Shaping a nanobody for a Segniliparus nitroreductase

How can one binder suit a surface that is both oily and charged? This site on a deazaflavin-dependent nitroreductase family protein from Segniliparus mixes isoleucines and prolines, which shun water, with arginines, which need polar company. Structures and outcomes here are all computed, with no experimental confirmation.

Target sequence: MAEGAYIFPKWFDRLQVTFMNPLVVKAAPYLPGFAQVVHKGRTSGKTFRTPVNPVQTKGRFVATLGHGTYTDWVRNLIAAGEGEVRFLGRSHRISNFRIVPPGDPGAGLPYIARKALKRIAVFTADID

Starting nanobody: EVQLVESGGGLVQAGGSLRLSCVASGIDVSIAFLAWYRQPPGNERDWVATILLKLISYADSVKGRFTVSRDNAKNTLYLQMNSLEPEDTATYYCWDDENRIWGQGTLVTVSS

Backbone model:
């Protein structure tokens, strides 16, 4: 992935790799700046929990989608039409999913998301 | 190897209709994150529509006139364009977000 594909520092890619660490996966719903997406497999029906770094969790759930960060969890959420995110020790239902494609100005989205849209897509959802 | 091939462009009168096709290989259209973009003459590429599974989105300028669909058996993405206006004149591109691949484009010209 070219450096210009992300608006974050290079150490941010290492942070995403850290999400494969079993301790980080279990701790994510309790750490500031982290969330855990709970999603059901499209074919298996099994529940999965994927840690993410959302750019907004107040009012709406907003997360940038790098190549390796939106594979199964995004598709599983879209297929189900609803899902759950856990952050700061609490569970939240999410719905009304949208994908904002690269090149969209991102009106109403936070600055980090609008900057990211120069190169990558953004996932948004309503928090119930 | 991922490839996207657009077709169906041409000259059409204002108010007319046209269906664009994007035949994909190397990816599964049923689950891929695909989009239509267009580049008007002398301008930058603009987003038109996005599809991922059942989630479809349109730019405000084309809502109600354009419809995205796909045929999974043919591994093909479609853009049905109705009520065409001269402002819709552009080269239309299919985009695969995951692989960052553009098709070669198909020119649509809408005459007054």
């Amino acid at each position: 992935m070219a450096e210009g594909a992300y608006i974050f520092p290079k150490w941010f890619d290492r942070l995403q790799v850290t999400f494969m660490n079993p301790l980080v996966v279990k701790a994510a719903p309790y750490l500031p700046g982290f969330a855990q997406v709970v999603h059901k497999g499209r074919t298996s029906g099994k529940t999965f929990r994927t840690p993410v770094n959302p750019v907004q969790t107040k009012g709406r759930f907003v997360a940038t989608l790098g190549h390796g960060t939106y594979t199964d969890w995004v598709r599983n959420l879209i297929a189900a039409g609803e899902g759950e995110v856990r952050f700061l020790g609490r569970s939240h239902r999410i719905s009304n999913f949208r994908i904002v494609p690269p090149g969209d100005p991102g009106a109403g989205l936070p600055y980090i998301a609008r900057k990211a849209l120069k190169r990558i897509a953004v996932f948004t959802a309503d928090i119930d | 190897e991922v490839q996207l091939v657009e077709s169906g462009g041409g000259l059409v009168q204002a108010g007319g209709s046209l269906r664009l096709s994007c035949v994909a290989s190397g990816i599964d259209v049923s689950i891929a994150f695909l989009a239509w973009y267009r580049q008007p003459p002398g301008n930058e590429r603009d987003w038109v529509a996005t599809i991922l599974l059942k989630l479809i989105s349109y730019a405000d300028s084309v809502k109600g006139r354009f419809t995205v669909s796909r045929d999974n058996a043919k591994n093909t993405l479609y853009l049905q364009m109705n009520s065409l206006e001269p402002e819709d004149t552009a080269t239309y591109y299919c985009w695969d977000d995951e692989n960052r691949i553009w098709g070669q484009g198909t020119l649509v010209t809408v005459s007054s």

Numbering runs sequentially along each chain, without an antibody scheme. Residues belong to the binder unless marked as the target's. Each mutant is built on and compared with the baseline, the best design so far.

1. What verdict would you give Leu55Ala with Glu98Gln? Result: very unfavourable; predicted binding drops sharply. In the baseline, Leu55 in CDR2 rests against target Ile78, Phe97 and Arg98, while Glu98 in CDR3 meets target Tyr70 and forms a salt bridge with target Arg75. The mutant has no reliable docked structure, and losing either bulk or charge could be responsible.

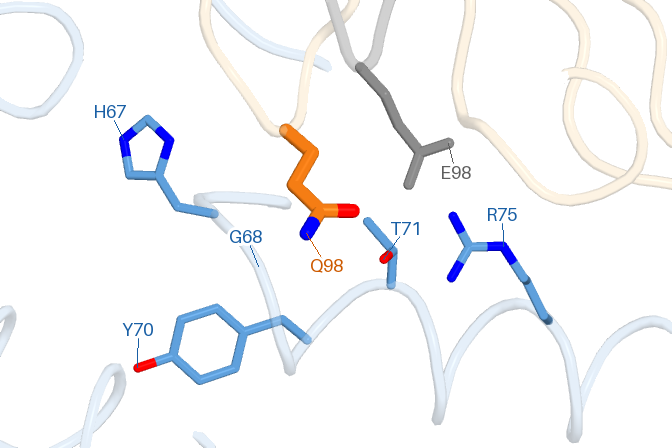
Glu98Gln near target Tyr70 and Arg75, with the old side chain gray, the new one orange and target residues blue. These views use one predicted model apiece and draw its polar contacts as dashes; the description keeps to bonds found in a majority of the models.

2. After Leu52Met and Arg100Ala, does the binder hold the target more or less avidly? Result: much less, by prediction. Leu52 in CDR2 nestles against target Arg75, Ile78 and Ile99, and Arg100 in CDR3 hydrogen-bonds to the backbone of target Arg119. Methionine is more flexible than leucine, and alanine's side chain cannot hydrogen-bond. Either may explain the uncertain placement.

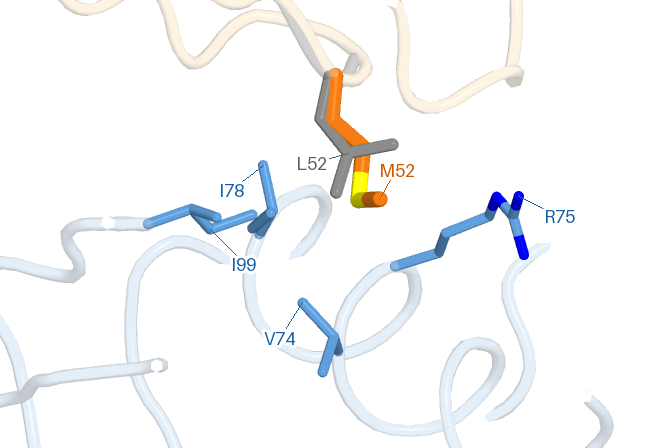
Leu52Met beside target Arg75, Ile78 and Ile99.

3. Would Phe33Asn with Leu53Tyr be a step backward? Result: yes, modelled binding worsens greatly. Phe33 in CDR1 covers target Tyr70, Ile99 and Ala121, and Leu53 in CDR2 touches target Arg75 and Ile78. No clear binding arrangement emerges, perhaps because asparagine is too polar or tyrosine too large.

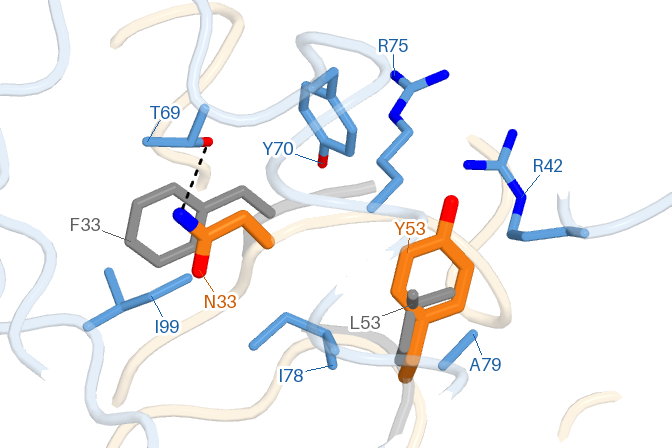
Phe33Asn and Leu53Tyr near target Tyr70, Arg75, Ile78 and Ile99.

4. Is Arg100Trp predicted to improve on the baseline? Result: no, it is a large step backward, with no dependable fit. This lone substitution shows that position 100 matters. A rigid ring probably cannot reach the backbone of target Arg119 as the long, flexible arginine does.

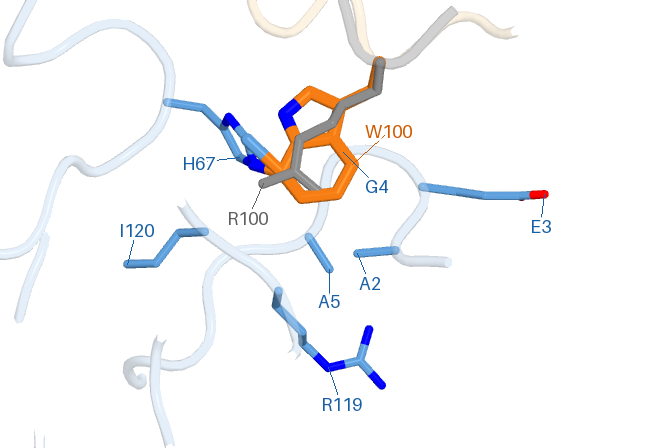
Arg100Trp near target His67, Arg119 and Ile120.

5. How would you judge Ile31Thr with Phe33Tyr? Result: unfavourable; predicted binding falls. Ile31 in CDR1 hydrogen-bonds to target Arg75 through its backbone, which threonine could also do. Tyrosine brings a hydroxyl to Phe33's largely nonpolar surroundings, a possible cost, but the docking is too uncertain to assign blame.

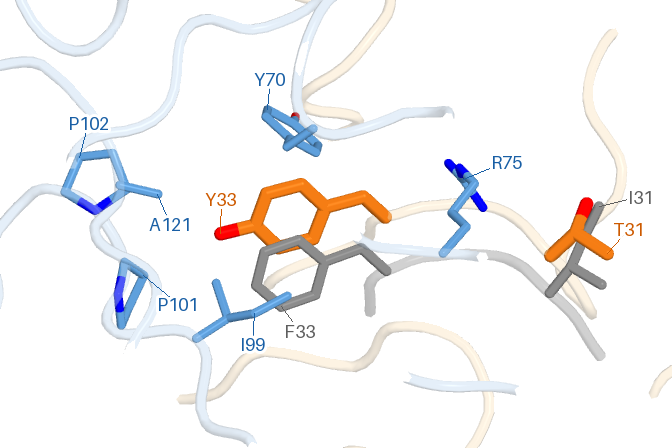
Ile31Thr and Phe33Tyr near target Tyr70, Arg75 and Ile99.

6. Do Lys54Val and Glu98Trp tighten or loosen the modelled grip? Result: they loosen it greatly, leaving no settled arrangement. Lys54 in CDR2 lies against target Ile78, which the shorter valine may miss. Tryptophan cannot replace Glu98's salt bridge to target Arg75.

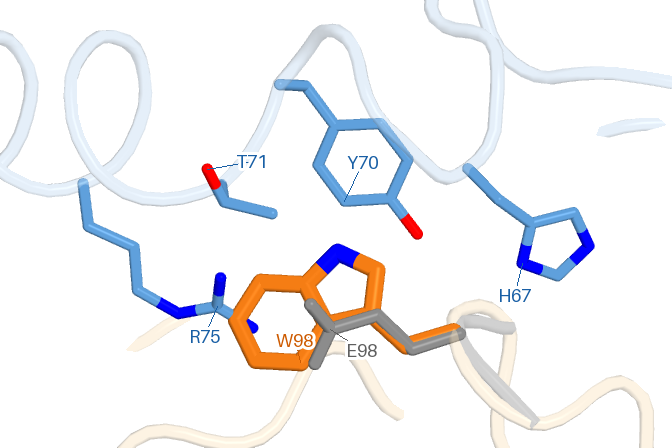
Glu98Trp, overlaid on the baseline's pose, near target Tyr70 and Arg75.

7. Would Phe33Tyr with Leu53Tyr set the binder back? Result: yes, predicted binding is far weaker, and its geometry is unresolved. Both substitutions enlarge side chains, one facing target Ile99 and the other target Ile78. Crowding is plausible, though neither is tested alone.

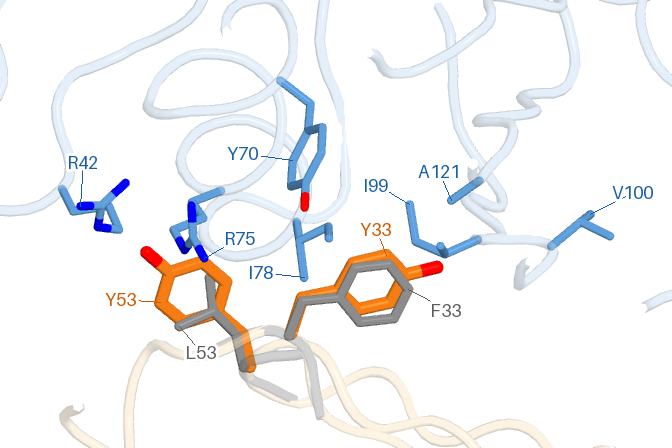
Phe33Tyr and Leu53Tyr, overlaid on the baseline's pose, near target Arg75, Ile78 and Ile99.

8. Is Leu55Val with Glu98Asn expected to beat the baseline? Result: no, it falls far behind, without a trustworthy fit. As in the first mutant, less side chain is available to cover target Ile78, and the charge opposite target Arg75 disappears. The two effects remain entangled.

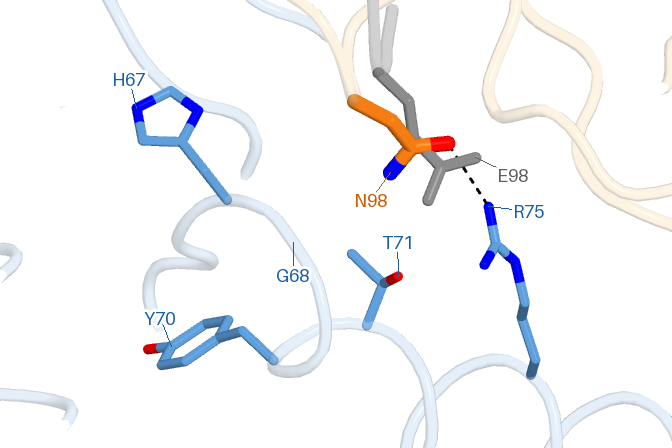
Glu98Asn near target Tyr70 and Arg75.

9. What is your verdict on Ile31Tyr with Phe33Ala? Result: unfavourable; computed binding goes down, and placement is doubtful. Alanine removes the ring that covers target Tyr70, Ile99 and Ala121. Tyrosine at 31, beside target Arg75, apparently does not compensate and may add its own cost.

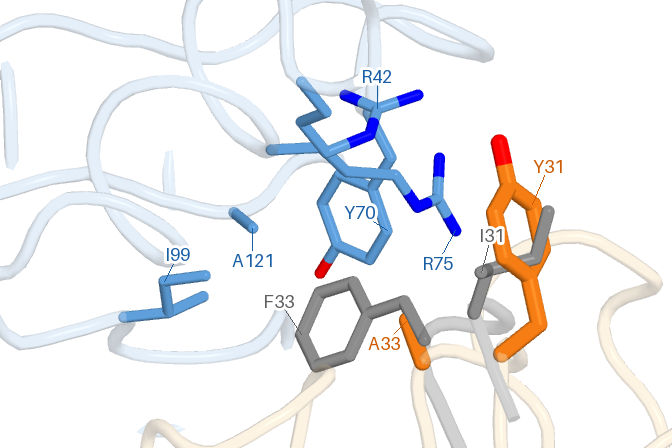
Ile31Tyr and Phe33Ala near target Tyr70, Arg75 and Ile99.

10. After Leu53Ile and Leu55Glu, is binding more or less avid? Result: less, the prediction suggests, with no firm docked structure. Isoleucine shifts the branch point facing target Arg75 and Ile78. Glutamate puts a charge near target Ile78 and Phe97, possibly costing more than neighbouring target Arg98 can repay.

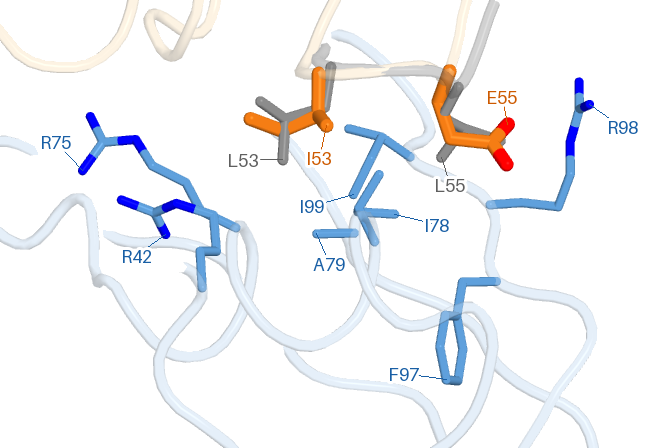
Leu53Ile and Leu55Glu near target Ile78, Phe97 and Arg98.

11. Would Ala32Ser with Asp97Phe lose ground? Result: yes, predicted binding worsens and the fit becomes uncertain. Ala32 in CDR1 only grazes target Arg75, while Asp97 in CDR3 hydrogen-bonds to target Tyr70. Phenylalanine is bulkier and cannot make that bond, although serine may also contribute.

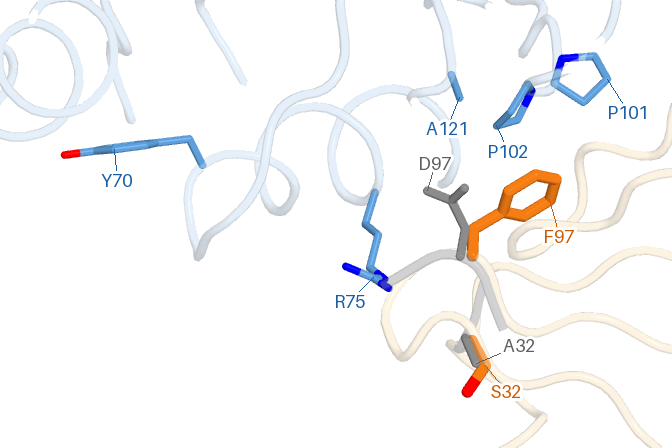
Ala32Ser and Asp97Phe near target Tyr70 and Arg75.

12. Is Ser57Gln with Asn99Tyr a predicted improvement? Result: yes, and both substitutions enter the baseline. Ser57 in CDR2 only brushes target Ile99, whereas the longer glutamine presses against it and hydrogen-bonds to its backbone. Binder position 99 in CDR3 makes no lasting contact either way, so Gln57 is the likelier cause, though it is not isolated. Nearby, Leu55 trades target Phe97 for target Ile99, which Leu52 leaves. Framework Trp95 reaches target Pro102, and Glu98 loses its salt bridge.

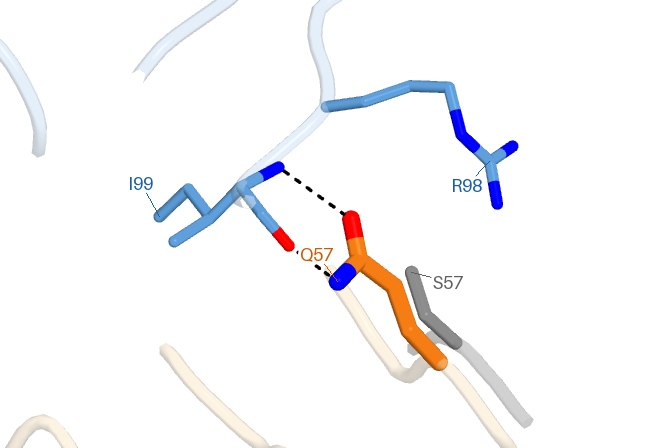
Ser57Gln beside target Arg98 and Ile99.

13. How would you rate Ile31Leu with Leu55Arg? Result: very unfavourable; modelled binding plunges, with no convincing arrangement. Leucine could retain the backbone bond from position 31 to target Arg75. Arginine seems more disruptive, placing positive charge where Leu55 covers target Ile78 and Ile99, close to target Arg98.

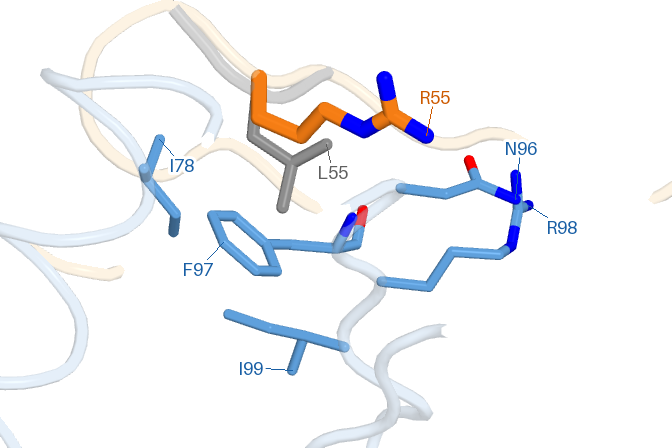
Leu55Arg, overlaid on the baseline's pose, near target Ile78, Arg98 and Ile99.

14. After Asp97Asn, does the binder hold on more or less avidly? Result: more, by prediction, and this mutant becomes the baseline. Asparagine keeps the hydrogen bond to target Tyr70 but no longer packs against it. Glu98 regains its salt bridge to target Arg75, while Trp95 leaves target Pro102. A neutral side chain of the same size may be easier to bury and may let neighbouring Glu98 settle.

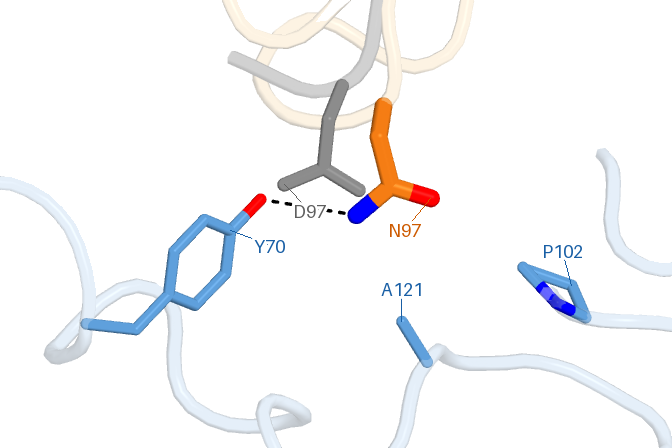
Asp97Asn near target Tyr70, Pro102 and Ala121.

15. Would Ile31Glu with Tyr99Ile be a step backward? Result: no, a predicted step forward, and both are kept. Glu31 preserves the backbone bond to target Arg75 and adds salt bridges to target Arg42 and Arg75, which the uncharged residues tried here cannot form. Gln57 also gains contact with target Arg98. Binder position 99 still has no persistent partner, so charge pairing is the probable explanation, though the paired substitutions leave it unproven.

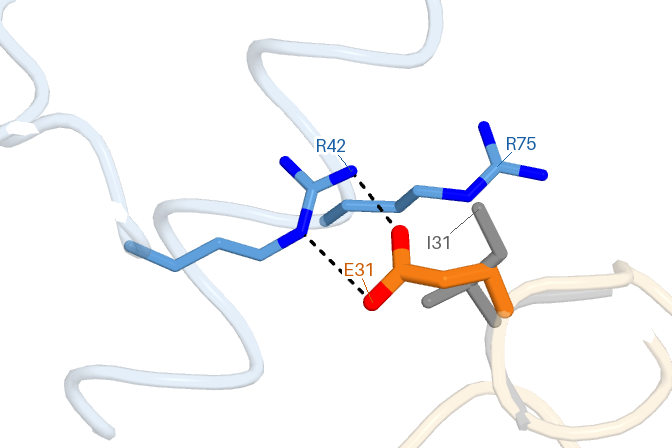
Ile31Glu beside target Arg42 and Arg75.

16. Is Asn97Ser predicted to improve on the baseline? Result: no, a step backward, so Asn97 stays. By now Asn97 only skims target Pro102 and Ala121. Serine makes no sustained contact, while Phe33 gains one with target Ala121. These small shifts do not clearly explain the decline.

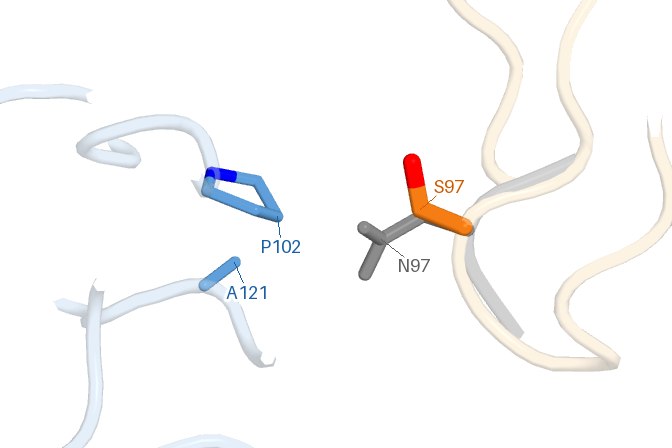
Asn97Ser near target Pro102 and Ala121.

The best design is mutant 15, carrying Ile31Glu, Ser57Gln, Asp97Asn and Asn99Ile relative to the start. Its predicted binding is far better, and its interface is modelled with confidence.

Final sequence: EVQLVESGGGLVQAGGSLRLSCVASGIDVSEAFLAWYRQPPGNERDWVATILLKLIQYADSVKGRFTVSRDNAKNTLYLQMNSLEPEDTATYYCWDNEIRIWGQGTLVTVSS

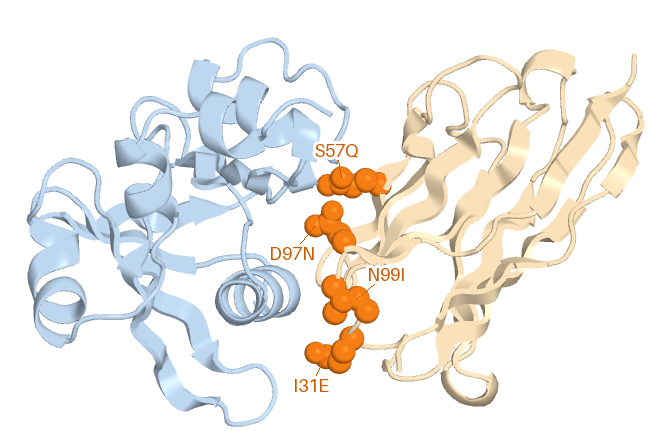
The final complex, with the target pale blue, the binder pale orange and side chains that differ from the start as orange spheres.

What does this target want? The predictions favor acidic side chains facing its arginines: Glu31 pairs with target Arg42 and Arg75, and Glu98 with target Arg75. They also favor a nonpolar core, with Phe33 against target Leu65 and Ile99, and Leu52, Leu53 and Leu55 spread over target Arg75, Ile78 and Ile99. Framework Trp47 covers target Pro101.

Around that core, the predictions favor long side chains that reach the target's backbone: Gln57 to target Ile99, Arg100 to target Arg119, Lys54 to target Ala79 and framework Tyr37 to target Pro102. At binder position 97, asparagine is preferred to aspartate or serine.

The clearest things to avoid are tryptophan at 100 and serine at 97, each tested alone. Replacing Phe33, altering the CDR2 leucines, shrinking or charging position 55 and removing Glu98's charge also look risky, but those warnings rest on paired substitutions.